# A minibinder for the edge strand of a glutamine amidotransferase domain

The target is the type-2 glutamine amidotransferase domain of Chlamydia caviae glutamine--fructose-6-phosphate aminotransferase [isomerizing]: CGIFGYIGAKLAVPVVLDGLAKLEYRGYDSAGLAAVIPERLFVRKTVGRVDELRSSLEKENVPSSLAIGHTRWATHGVPTVKNAHPHVDENSACAIVHNGIIDNFKELRSLLISEGISFSSDTDSEVIAQLFAFRYQATGDLVHSFSWTLSQLQGSFSCGLIHKDHPNVLLCAAQESPLIIGLGEKESFIASDARAFLKHTKSIQALASGELAVVGLG

The starting design is a 63-residue minibinder: MKIRRADLEVDGSRFRIFLTDGNGLYVFPQPFASEILELDFTLDDVRYRARLLSDGRLEVERL

Predicted complex (target, then binder):
Amino acid sequence: CGIFGYIGAKLAVPVVLDGLAKLEYRGYDSAGLAAVIPERLFVRKTVGRVDELRSSLEKENVPSSLAIGHTRWATHGVPTVKNAHPHVDENSACAIVHNGIIDNFKELRSLLISEGISFSSDTDSEVIAQLFAFRYQATGDLVHSFSWTLSQLQGSFSCGLIHKDHPNVLLCAAQESPLIIGLGEKESFIASDARAFLKHTKSIQALASGELAVVGLG
Amino acid sequence: MKIRRADLEVDGSRFRIFLTDGNGLYVFPQPFASEILELDFTLDDVRYRARLLSDGRLEVERL
């Protein structure tokens, strides 16, 4: 599985597509991306390889400076569009991409359902988006809501999160699953493998297990 | 491009702040205790104040 994210001066979707392609080195079963555009998230997912995702976007103009994407190979669940990353909350306000296993996802999912939240996928990963949105709706505090969400998770994860109302902020974190940040000129990257962005920058900061990062444009 | 890095410790927690032209990166361990995080640091004998705002913006000013 591969994570790639971009925030910066370039059009984000082409950068993310190229980054995901560098992370894809054998048969993967789904690919997707989410990008922040005015007043909403743009989301596109496909069953299959990154080339199929790219083809599905050839007629789209997505003017965004902030996007995240994911390539998945079968680790759990049947490969379907609904189970492909990114996952969004029920109001499509935020999107996440995630590598790892959330050991307590059933408990968190049951709690969120009891609060009236509808899930769109069978994945453990969707819990991150829904739990974040639940907290964010109550607090209005972006960074706190992300930090709080991570504190509720048991297991391994690396993730990136974007929000429709915060086009200049990319949130990410790592716990027992790799995530690396690339720092460029007026742009930044996140990736599960730094090779995906090395053509853009060699200035690298790996997240240690248990770290959260706020990646922004100043 | 110049990347400037400050490593800080507050209440036993280690923070990393990176300053680039037009970018900011703020790395901290979990758990995160504060809704607004303000840290003073010195980099190359110049004093700075970094503020992580509730909306995720990172503000850095020279003191």

The binder's third strand and the loop leading into it pair with a target strand through backbone hydrogen bonds to Leu212, Val214 and Gly216. On one side lie the target's Ile181, Leu183 and Gln205; on the other are Asp141 and the helix carrying Val143 and Ser147. All structures and changes in binding described here are computed, not measured. Each variant is built on the template, the best design so far, and compared with it.

## The paired strand and its flanking loops

G22D probably makes no difference to predicted binding. The binder's loop residue Gly22 makes a backbone hydrogen bond to the target's Gly218. Aspartate keeps it and also rests against the target's Lys186, while binder Met1 loses contact with Leu183. The opposite charges suit each other, but no salt bridge appears, and the template stands.

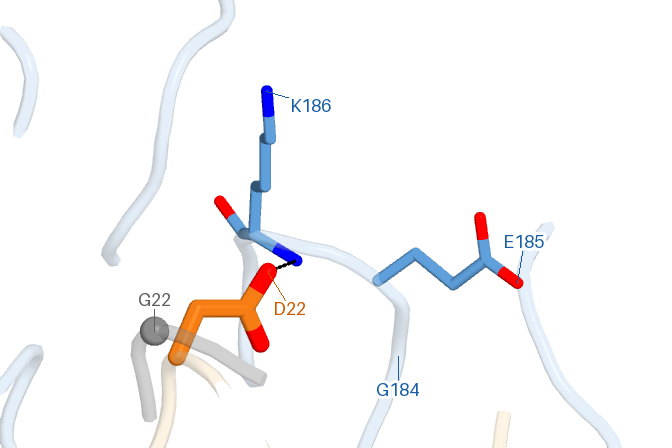
G22D near the target's Gly184, Glu185 and Lys186, with the old side chain gray, the new one orange and target residues blue. Each close-up shows one of several predicted models, with close polar atoms joined by dashes; a bond that most other predictions lack is treated as absent in the text.

From what the model says, Q30A likely has no effect on binding. Gln30, in the binder's third strand, hydrogen-bonds to the target's Ser147 and lies against Leu212. Alanine gives up Ser147 but keeps the Leu212 contact and a backbone bond to Gly210, and binder Leu52 gains contact with Val143. The glutamine amide seems dispensable, though it stays for now.

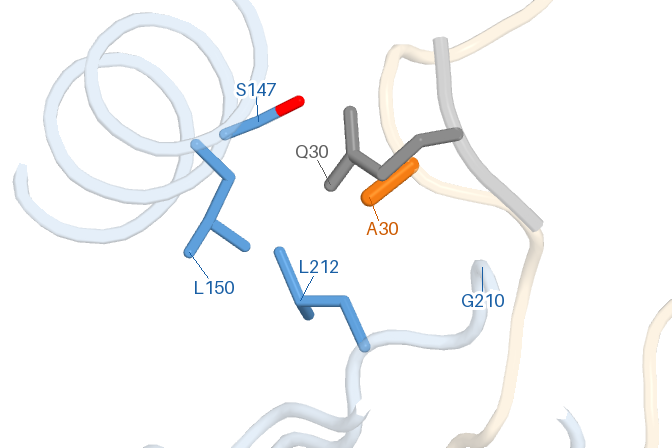
Q30A with the target's Ser147, Leu150, Gly210 and Leu212.

With E35K, predicted affinity roughly matches the template's. The binder's loop residue Glu35 sits near the target's Asp141, a pairing of like charges. Lysine removes that pairing but finds no lasting partner, so the repulsion may cost little. Glu35 remains.

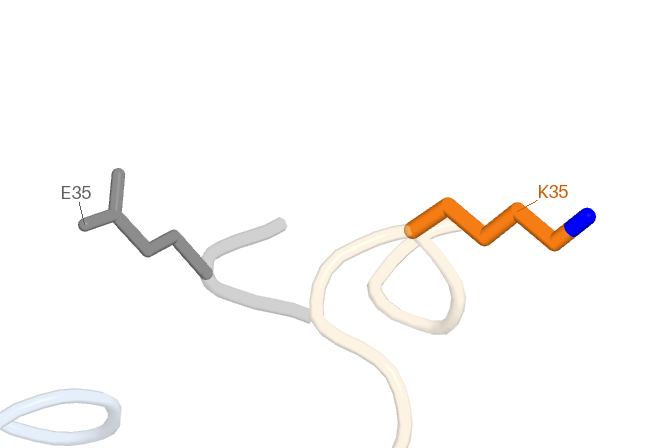
E35K, with the old binder laid onto the new pose and no target residue near enough to draw.

The calculations indicate that F28Y is neutral toward complex formation. Both rings at this strand position lie against the target's Leu212, with the same backbone bond to it. The hydroxyl gains no partner, and binder Gln30 lets go of Ser147. The change is not kept.

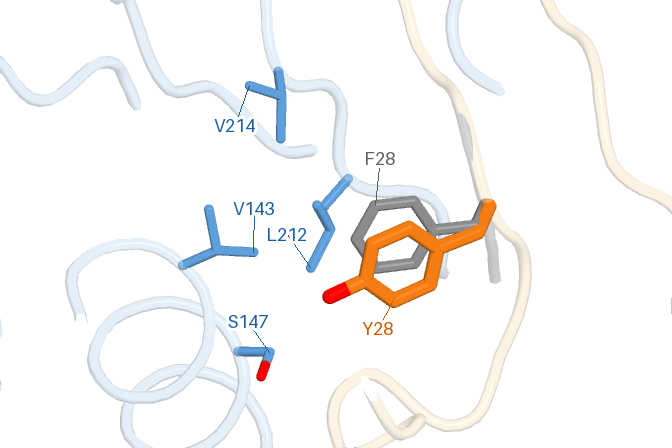
F28Y with the target's Val143, Ser147, Leu212 and Val214.

Q30E/E35D is predicted to impair binding. The variant has no reliable placement on the target, so its contacts cannot be read. Glutamate brings a charge to a position that touched the target's hydrophobic Leu212, and aspartate keeps an acid in the loop near Asp141. The new charge is a plausible cause, but neither change is tested alone, and both are dropped.

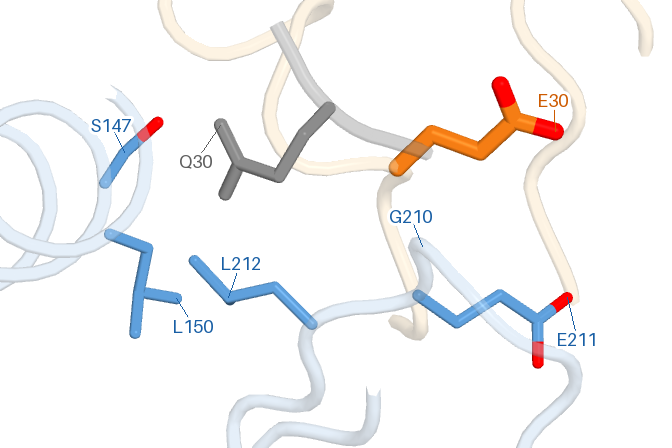
Q30E with the target's Ser147, Leu150, Gly210, Glu211 and Leu212.

## The Leu183 patch and the strand near Gly210

According to the model, F18V likely enhances binding. Phe18, in the binder's second strand, rests on the target's Leu183 and Gln205, and valine reaches both. Binder Thr20 now meets Leu183 as Ile3 leaves it, and Asp21 gains a backbone bond to the target's Lys186. The smaller, strand-favoring side chain may let the neighboring loop settle closer. This variant becomes the template.

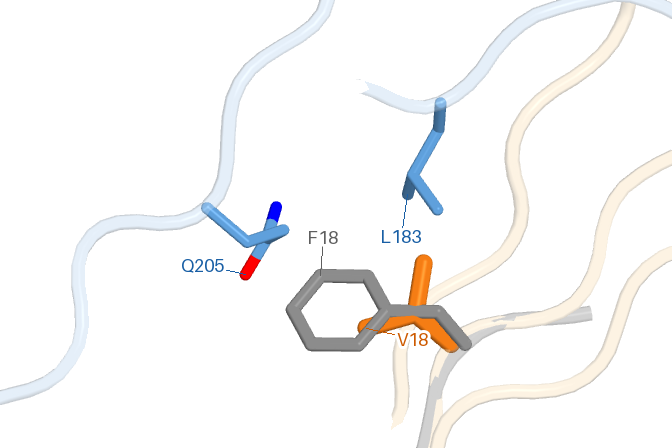
F18V with the target's Leu183 and Gln205.

For P29Y, computed affinity is about level with the template's. Proline and tyrosine alike only graze the target's Gly210 and Glu211 from the third strand. Tyrosine supplies the backbone NH that proline lacks, yet forms no new bond. Binder Phe32 gains a backbone bond to Ser147, while Asp21 loses its bond to Lys186. Pro29 is retained.

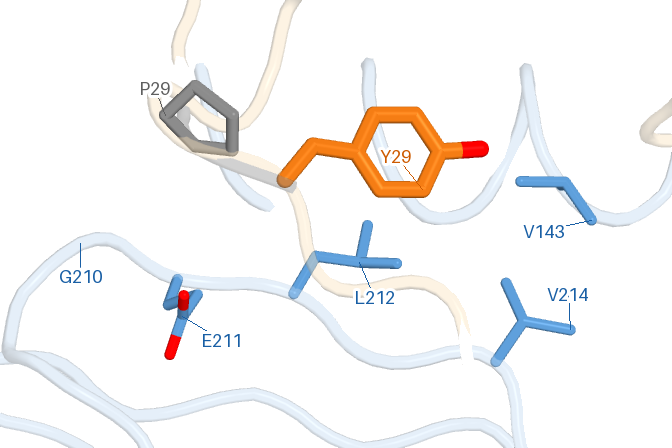
P29Y with the target's Val143, Gly210, Glu211, Leu212 and Val214.

## Around the Val143 helix

The calculations suggest that I3V/L37R favors complex formation. Position 3, in the binder's first strand, barely reaches the target with either side chain. In a binder loop, Leu37 has no stable contact, whereas arginine forms a salt bridge with the target's Asp141. That bridge is the likelier explanation, although the two changes are not separated. Both enter the template.

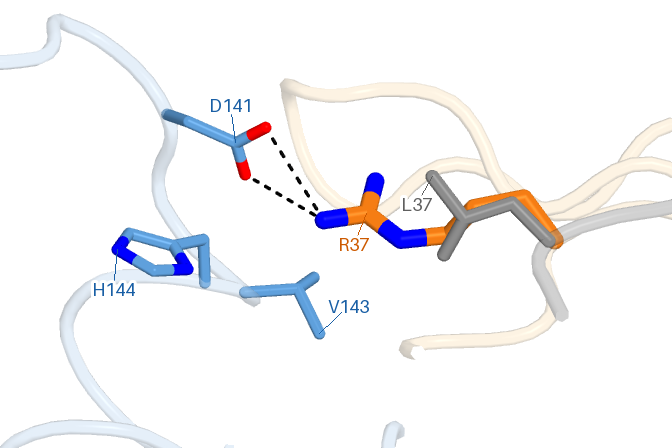
L37R with the target's Asp141, Val143 and His144.

F32Y/L53I is expected to weaken binding. The binder's loop residue 32 only brushes the target's Ser147 with either ring. In the fifth strand, Leu53 has a faint contact with Val143 that isoleucine loses. Such small differences do not explain the result, and the pair is discarded.

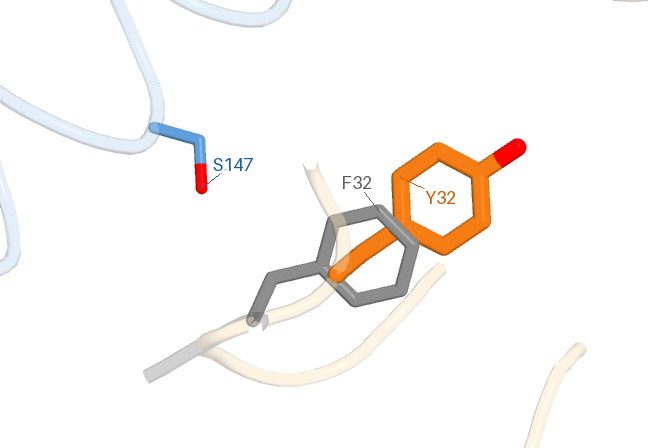
F32Y beside the target's Ser147.

As modelled, F28W/R57S likely leaves binding unchanged. Tryptophan keeps the phenylalanine's contacts with the target's Val143 and Leu212 and extends to Val214, while binder Phe32 gains Leu150 and Ser151. Position 57, in the sixth strand, hardly touches the target's Val169 before or after. The extra hydrophobic contact brings no net gain in this pair, which is not kept.

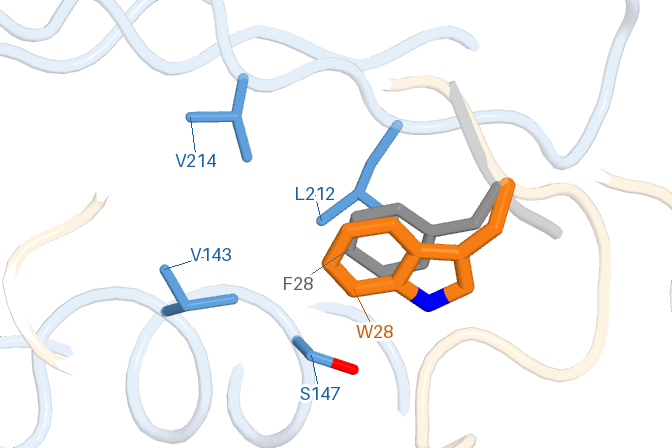
F28W with the target's Val143, Ser147, Leu212 and Val214.

## Along the strand pairing

With G24P, predicted affinity falls below the template's. Gly24, in the loop entering the binder's third strand, makes a backbone hydrogen bond to the target's Gly216. Proline, with no NH and a restricted backbone, loses that bond and only skims Val214 and Gly216. Binder Arg16 also loses its salt bridge with Glu211. Disrupted pairing is the likely cause, and Gly24 stays.

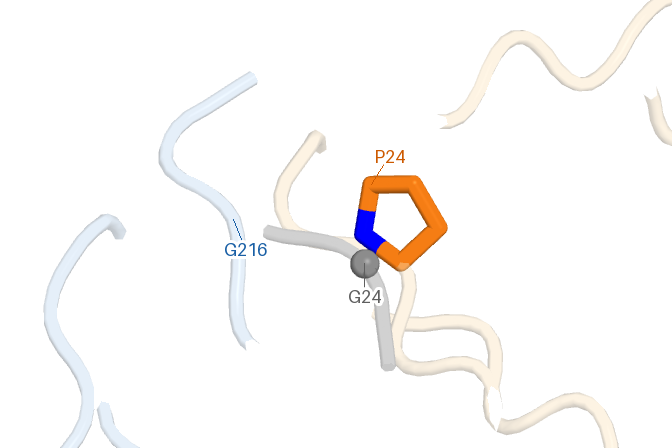
G24P beside the target's Gly216.

The calculations indicate that P29I strongly favors complex formation. Where proline only grazes the target's Gly210, isoleucine makes a backbone bond to Leu212 and lies against its side chain. The binder shifts on the target: Tyr26 now meets Ile181 and Leu183, and Gly22 releases Gly218. A free NH alone cannot account for the gain, since tyrosine also supplies one. The branched, strand-favoring side chain may be what permits the new alignment. Ile29 joins the template.

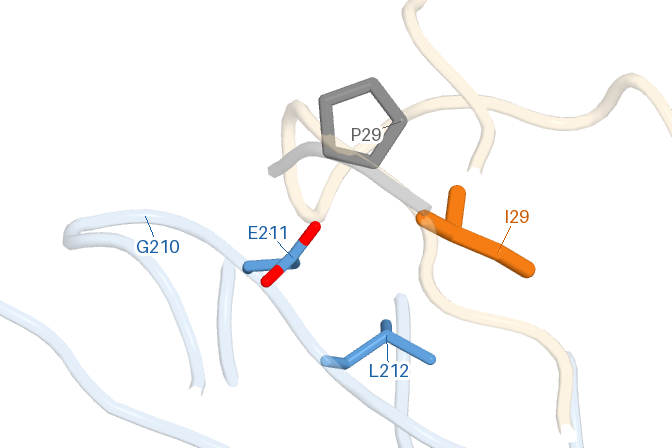
P29I with the target's Gly210, Glu211 and Leu212.

Q30M is predicted to improve binding. In the shifted pose, binder Gln30 hydrogen-bonds to the backbone of the target's Ser209 and touches Gly210 and Glu211. Methionine instead pairs with the Leu212 backbone and rests on that side chain, while binder Arg5 gains hydrogen bonds to Ile204 and Gln205. A long nonpolar side chain plausibly suits this leucine, and the strand appears to slide again. The neutral alanine variant was tested in the earlier pose, so it is not directly comparable. Met30 is carried forward.

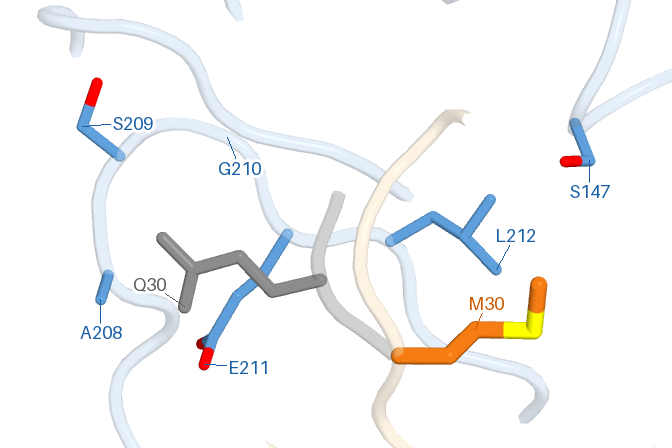
Q30M with the target's Ser147, Ser209, Gly210, Glu211 and Leu212.

## The outer contacts

From the model, R5L likely has no effect on binding. Arg5, in the binder's first strand, hydrogen-bonds to the target's Gln205 and the Ile204 backbone. Leucine simply leans on Gln205, while binder Arg16 picks up a hydrogen bond to that residue, perhaps compensating. Arg5 remains.

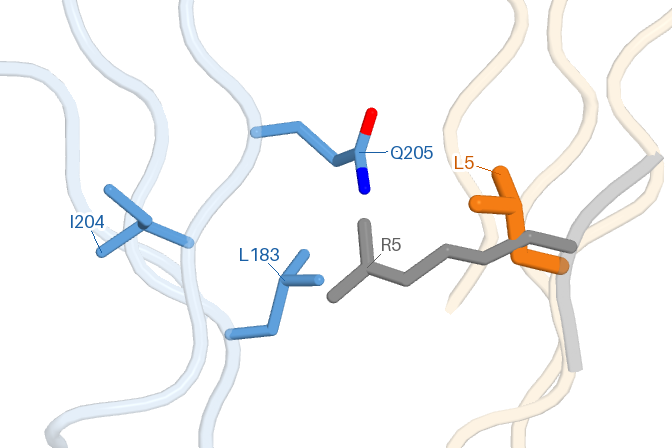
R5L with the target's Leu183, Ile204 and Gln205.

For L53A, predicted affinity is about the same as the template's. Either side chain at this fifth-strand position scarcely touches the target's Val143, so trimming it removes little from the interface. The template keeps Leu53.

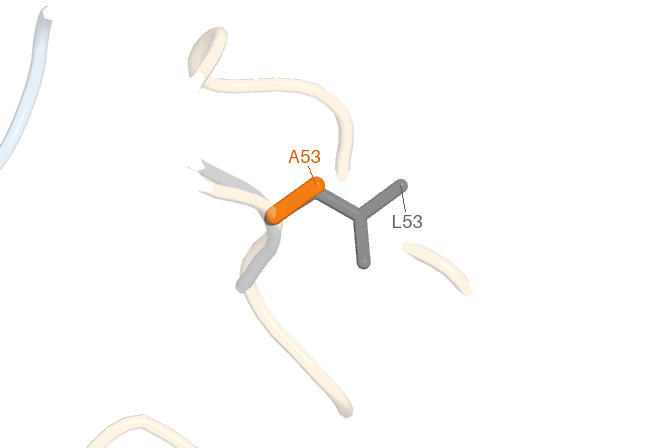
L53A, with no target residue near enough to draw.

## The resulting complex

The best design carries I3V/F18V/P29I/Q30M/L37R: MKVRRADLEVDGSRFRIVLTDGNGLYVFIMPFASEIRELDFTLDDVRYRARLLSDGRLEVERL

It is predicted to bind far better than the start, with a confidently modelled interface. Its strand pairing has moved by two residues: binder Gly24, Tyr26, Phe28 and Met30 now bond to the target's Gly218, Gly216, Val214 and Leu212, respectively.

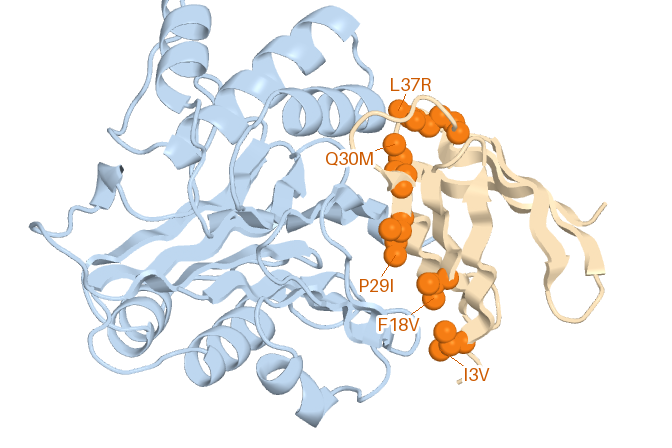
The whole final complex, with the target pale blue, the binder pale orange and side chains that differ from the start as orange spheres.

## What this target wants

The predictions favor an uninterrupted binder strand, from position 24 to 30, paired with the target's edge. They favor a branched hydrophobic residue at 29, where isoleucine ends up against the target's Gln205, Leu207 and Glu211, and a long nonpolar one at 30, against Leu212. At 18, valine is preferred to phenylalanine over Leu183.

Hydrophobic side chains fill out the modelled interface. Binder Leu25 and Val27 cover the target's Leu183 and Ile181, Leu52 meets Val143 and Val214, and Phe32 nestles among Leu150, Phe157, Ala173 and Leu212. At the rim, binder Arg16 pairs with Glu211. Arg37 arrives with a predicted gain, but ends up against Val143 without its Asp141 salt bridge.

The predictions argue against proline at 24 or 29, and against the pairs Q30E/E35D and F32Y/L53I. The single changes tried at 5, 22, 28, 35 and 53 make little computed difference, so an added contact or a relieved charge is not enough by itself. The largest predicted gain comes with realigning the paired strand.